# Design review: a minibinder against an Spx/MgsR family regulator

The starting design was an 89-residue minibinder that lay with its second and third helices, and the loop between them, against an Spx/MgsR family transcriptional regulator from the Terrabacteria group.

Target sequence: MLKLYCYDRCSTCKKALKWLDDKGIAYEAMDIKTDHPDEGTLRKYYSMSGLPLKRFFNASGIPYREMELSQKLPEMSEDEQLALLATNGMLVKRPLVVGDDFVLTGFKEKEWAEKLL

Starting binder: DLRRRIRRAIRELIRALRPYVSEDILENTVRSYFDDVELMEEYTPGDVEVIMEDFFEQFDIPVSDPAIRRRARRIIFRILRLYRLLRAQ

Helix 2 met target Cys10 to Thr12, the loop ran along target Ser60 to Ile62, and helix 3 faced target Arg55, Tyr64, Arg65, Lys93 and Lys108. Each trial mutated the best binder so far, called the working design. All structures and changes in binding were computed, not measured.

## Trial 1

Serine 32 went to tyrosine and valine 50 to serine. Ser32, in helix 2, had rested on target Ser11, and Val50, in helix 3, on target Tyr64. Predicted engagement of the target waned sharply, and the pair was dropped. The variant could not be placed reliably; crowding by tyrosine or loss of valine's hydrophobic contact may have been responsible.

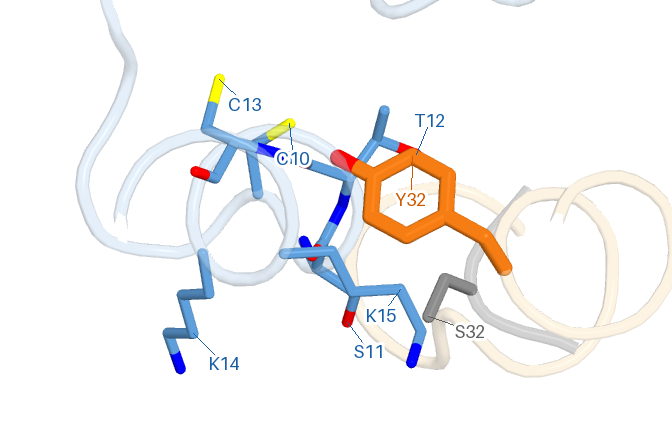
Serine 32 (gray) to tyrosine (orange), overlaid on the earlier pose beside target Cys10 to Lys15 (blue). Each close-up shows one of several predicted models, with close polar atoms joined by dashes; a bond that most other predictions lack is treated as absent in the text.

## Trial 2

Aspartate 35 in helix 2 became glutamate, and loop valine 37 became alanine. Asp35 had grazed target Ser11, and Val37 target Ser60 and Arg65. The short version was likely worse binding, so neither was kept. Glu35 hydrogen-bonded to target Ser11, while Ala37 brushed only target Ser60. These small changes did not explain the decline.

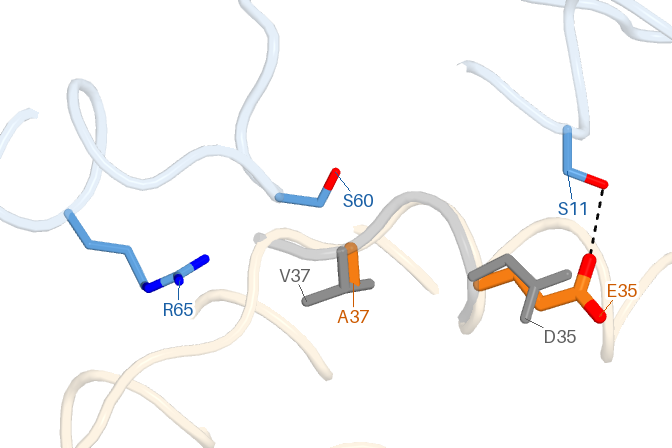
Aspartate 35 to glutamate and valine 37 to alanine, with target Ser11, Ser60 and Arg65.

## Trial 3

In helix 3, aspartate 54 went to leucine and glutamine 58 to aspartate. Asp54 had touched target Ala59 and formed a salt bridge with target Lys93; Gln58 had hydrogen-bonded to the backbone of target Phe107. For this binder, the pair greatly hindered predicted binding and was discarded. No dependable pose emerged. Leucine cannot pair with lysine's charge, which was one possible cause.

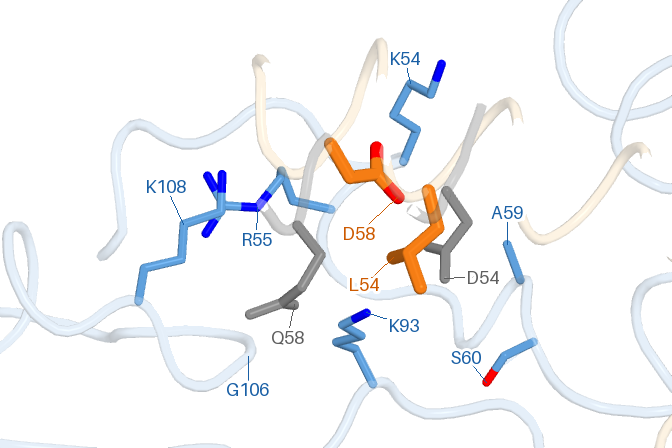
Aspartate 54 to leucine and glutamine 58 to aspartate, overlaid on the earlier pose near target Ala59 and Lys93.

## Trial 4

Asparagine 28 went to threonine and glutamate 57 to aspartate. Asn28, in helix 2, had grazed target Lys15; Glu57, in helix 3, had formed salt bridges with target Arg55 and Lys108. The mutations left modelled binding about unchanged and were not adopted. Asp57 paired with target Lys54 instead and kept its backbone bond to target Lys108, while binder Asp35 settled against target Ser11. The new contacts may have offset the lost ones.

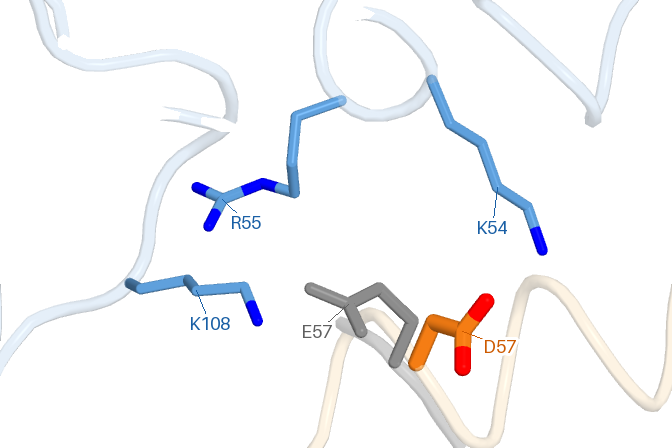
Glutamate 57 to aspartate, with target Lys54, Arg55 and Lys108.

## Trial 5

Tyrosine 33 in helix 2 became phenylalanine, and aspartate 54 became alanine. Tyr33 had skimmed target Thr12 and Ser60, while Asp54 had paired with target Lys93. Computed engagement waned steeply, and the working design stood. The complex was too uncertain to read. A second large loss on removing the acid at 54 pointed to that salt bridge, without isolating it.

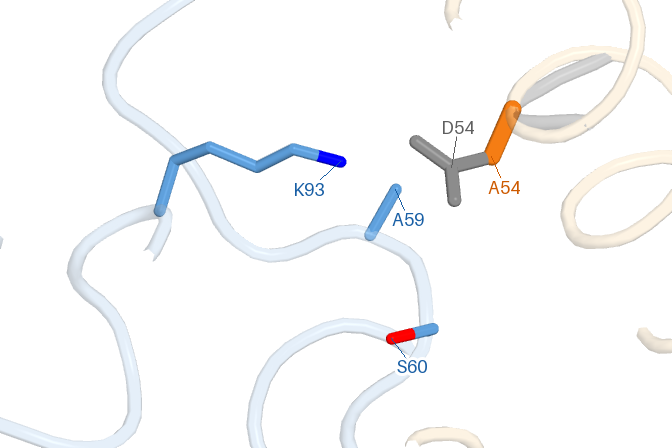
Aspartate 54 to alanine, overlaid on the earlier pose near target Ala59, Ser60 and Lys93.

## Trial 6

Asparagine 28 went to aspartate and loop methionine 40 to threonine. Asn28 had just reached target Lys15, and Met40 had lain against target Arg65. In short, binding was likely better, and this became the working design. Asp28 formed a salt bridge with target Lys15, and Thr40 leaned on target Ile62. Either the charge pairing or the compact side chain's fit could have helped.

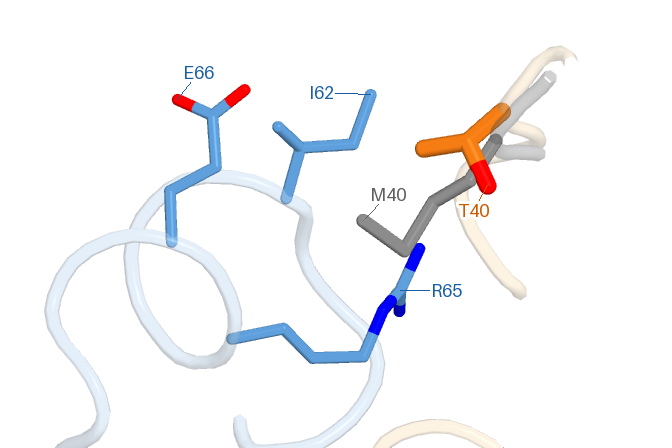
Methionine 40 to threonine, with target Ile62, Arg65 and Glu66.

## Trial 7

Glutamate 38 went to aspartate and valine 50 to tryptophan. Glu38, in the loop, had lain on target Gly61 and Ile62, with hydrogen bonds to target Ser60, Ile62 and Arg65; Val50 had touched target Tyr64. The pair severely hindered predicted binding and was set aside. No trustworthy pose resulted, leaving the acid's shorter reach and tryptophan's bulk as possible causes.

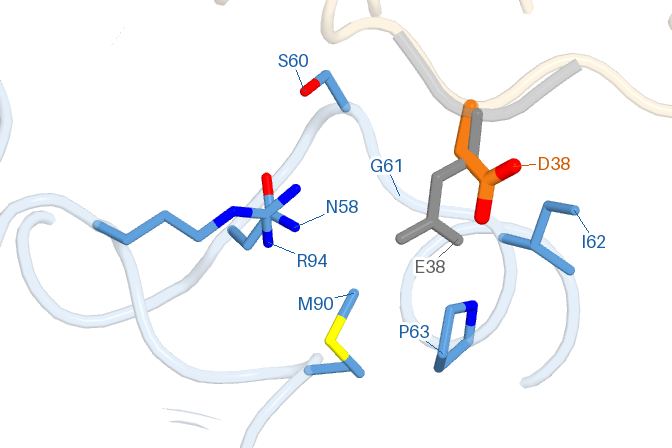
Glutamate 38 to aspartate, with target Ser60, Gly61, Ile62 and Arg94.

## Trial 8

Aspartate 36 went to glutamate and glutamate 57 to glutamine. Asp36, in helix 2, had nestled against target Cys10, hydrogen-bonding to the backbone of target Ser11 and Thr12 and to the latter's side chain. Glu57 had paired with target Arg55 and Lys108. The mutations greatly weakened modelled binding and were rejected. Glu36 reached target Arg94 but lost those hydrogen bonds, and neutral Gln57 lost both salt bridges. Glutamate was probably too long at 36, though either loss could have mattered.

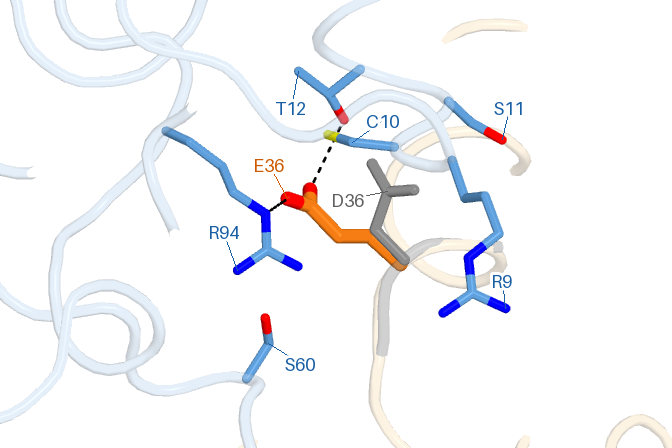
Aspartate 36 to glutamate, with target Cys10, Ser11, Thr12 and Arg94.

## Trial 9

In the loop, glutamate 38 went to aspartate and tyrosine 43 to valine. Glu38 had followed target Ser60 to Ile62, and Tyr43 had brushed target Arg65. Predicted engagement persisted essentially unchanged, and the working design stayed. Asp38 kept its packing and its own backbone's bonds, while Val43 made no lasting contact. Binder Asp47 and Val50 engaged target Arg65, and Glu57 lost its bridge to target Arg55. This tolerance made tryptophan the likelier culprit in trial 7.

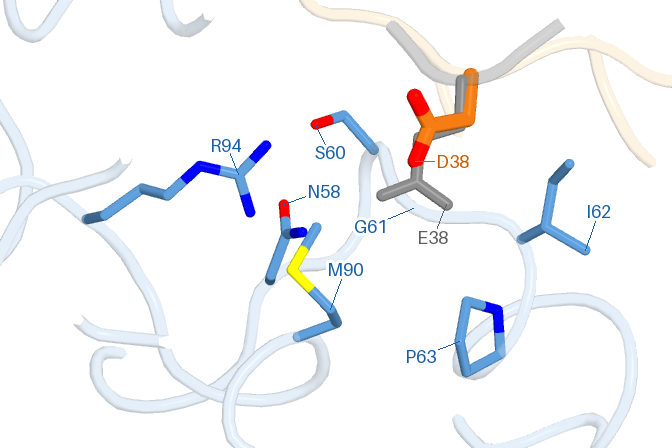
Glutamate 38 to aspartate, beside target Ser60 to Pro63.

## Trial 10

Glutamate 38 went to leucine and aspartate 60 to glycine. Glu38 had held target Ser60 to Ile62; Asp60, in the loop after helix 3, had paired with target Lys108. The short version was likely much worse binding, and both were dropped. The binder's placement was unresolved, but removing two acids facing a basic surface plausibly cost attraction.

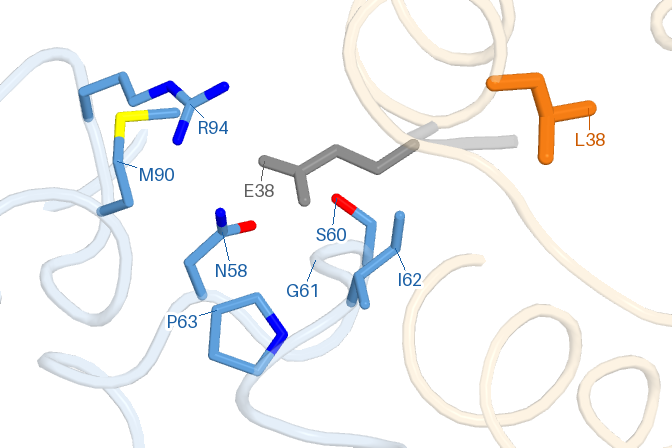
Glutamate 38 to leucine, overlaid on the earlier pose near target Ser60, Ile62 and Arg94.

## Trial 11

Serine 32 became alanine, and loop serine 64 became threonine. Ser32 had touched target Ser11 and Lys15; Ser64 had no regular partner. The pair was roughly binding-neutral in prediction and was not kept. Ala32 made the same contacts and Thr64 stayed free, suggesting that position 32 did not need its hydroxyl.

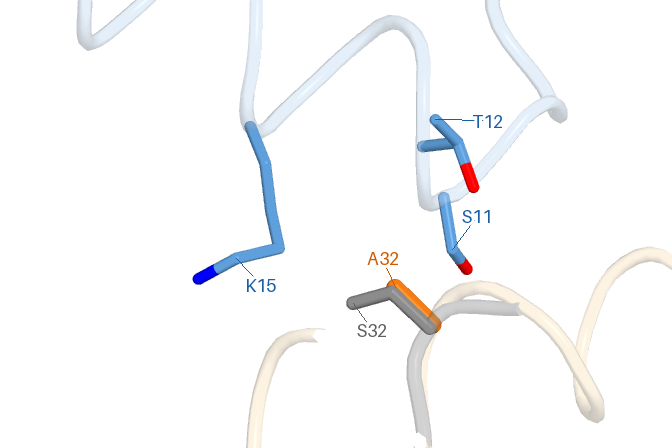
Serine 32 to alanine, with target Ser11, Thr12 and Lys15.

## Trial 12

Threonine 29 in helix 2 went to aspartate, and tyrosine 43 to phenylalanine. Thr29 had rested on target Lys15, and Tyr43 had grazed target Arg65. The mutations strengthened predicted binding and entered the working design. Asp29 added a salt bridge to target Lys15, while Phe43 had no stable contact. Elsewhere, binder Glu38 paired with target Arg94, and binder Asp47 and Val50 engaged target Arg65. The gain may have come from the new charge, a resettled loop, or both.

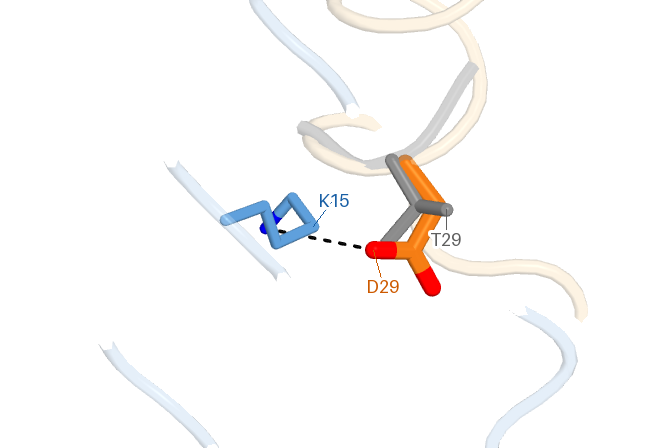
Threonine 29 to aspartate, with target Lys15.

## Trial 13

Aspartate 28 went to tyrosine and aspartate 36 to proline. Asp28 had paired with target Lys15, and Asp36 had hydrogen-bonded to target Ser11 and Thr12. Modelled engagement waned drastically, and the variant was discarded. Tyr28 merely leaned on target Lys15, and Pro36 on target Cys10. Binder Ser32 gained a backbone bond to target Thr12, but Glu38 lost target Ser60, Gly61 and Arg94. Proline could not replace aspartate's hydrogen bonds and may have distorted the adjoining loop.

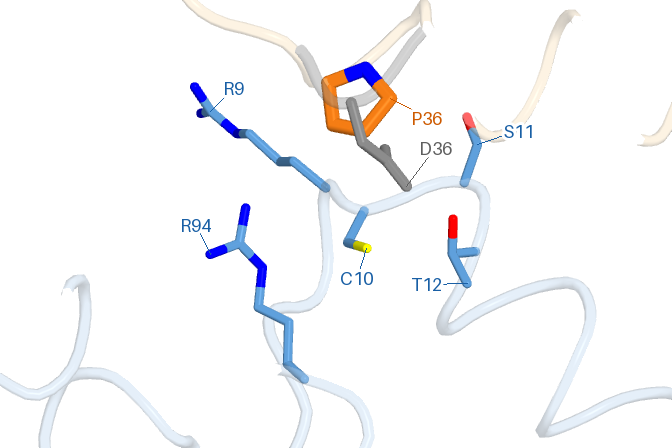
Aspartate 36 to proline, with target Cys10, Ser11 and Thr12.

## Trial 14

Leucine 17 went to valine and aspartate 28 to serine. Leu17, in helix 1, had no persistent target contact; Asp28 had paired with target Lys15. In brief, there was likely no real change, and neither was adopted. Val17 stayed clear and Ser28 only grazed target Lys15. Binder Asp35 lost a hydrogen bond to target Ser11, and Val50 its contact with target Arg65. The bridge from 28 seemed dispensable, perhaps because binder Asp29 served the same lysine.

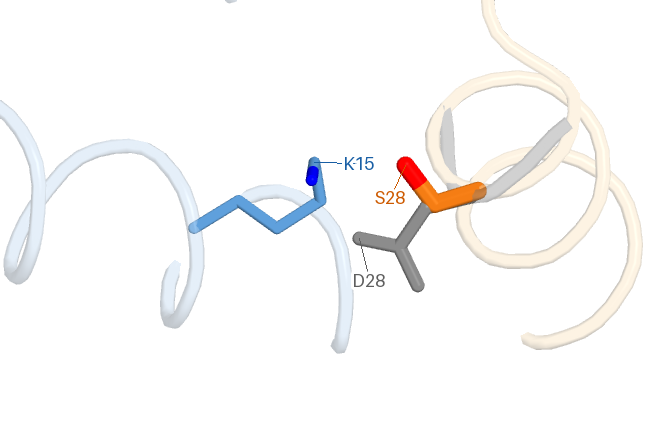
Aspartate 28 to serine, with target Lys15.

## Trial 15

Loop glutamate 23 became histidine, and aspartate 54 became glutamate. They had paired with target Lys110 and Lys93, respectively. The combination was computed to be about binding-neutral and was not carried forward. His23 disengaged, while Glu54 kept its salt bridge and hydrogen-bonded to the backbone of target Ala59 and Ser60. Binder Val37 settled on target Ser60, and Glu38 lost target Arg94. Either acid apparently suited position 54, though gains and losses may have cancelled.

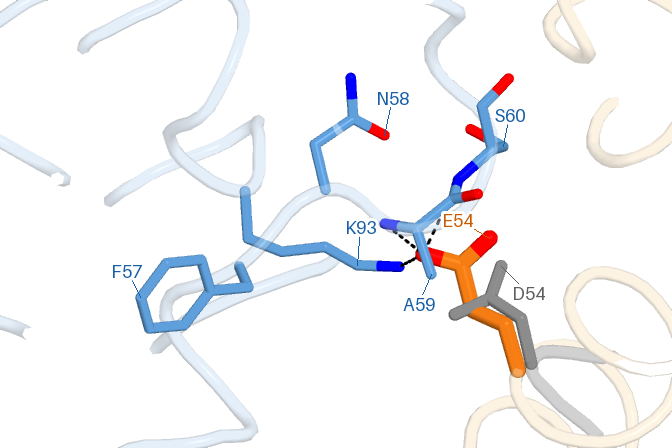
Aspartate 54 to glutamate, with target Ala59, Ser60 and Lys93.

## Trial 16

Loop leucine 26 went to lysine and aspartate 29 to leucine. Leu26 had lacked a regular partner, and Asp29 had paired with target Lys15. The mutations strengthened predicted binding and were kept. Lys26 formed a salt bridge with target Glu109, Leu29 lay against target Lys15 and Phe107, and binder Ser32 hydrogen-bonded to target Ser11. The new charge pair and hydrophobic contact together probably outweighed the lost bridge.

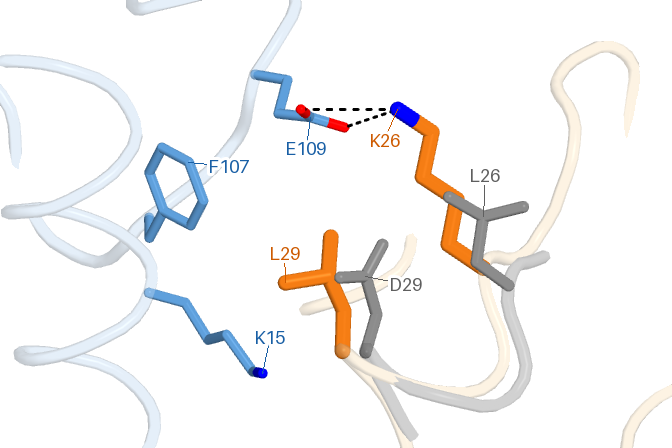
Leucine 26 to lysine and aspartate 29 to leucine, with target Lys15, Phe107 and Glu109.

## The final design and what the target wanted

Trial 16 gave the best design, with a confidently modelled interface and far better predicted binding than the start. It carried Lys26, Asp28, Leu29, Thr40 and Phe43.

Final binder: DLRRRIRRAIRELIRALRPYVSEDIKEDLVRSYFDDVELTEEFTPGDVEVIMEDFFEQFDIPVSDPAIRRRARRIIFRILRLYRLLRAQ

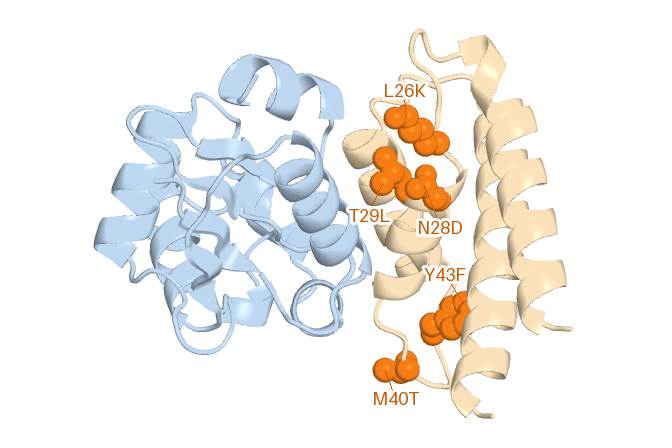
The final complex, with the target pale blue, the binder pale orange and mutated side chains as orange spheres.

The predictions favored an acidic face against this largely basic site, although paired mutations left each position's role an inference. The core appeared to be binder Asp36, sized to hydrogen-bond with target Ser11 and Thr12; either acid at 38, with its backbone bonded to target Ser60; and either acid at 54, facing target Lys93. Binder acids at 47, 57 and 60 complemented target Arg65, Arg55 and Lys108.

Around that core, the predictions favored lysine at 26 for target Glu109, leucine at 29 for target Lys15 and Phe107, a small residue at 32, threonine at 40 against target Ile62, and valine at 50 against target Tyr64. The changes to avoid, each part of a large predicted loss, were replacing Asp36, removing the acid at 38 or 54, adding bulk at 32, and making position 50 polar or very large.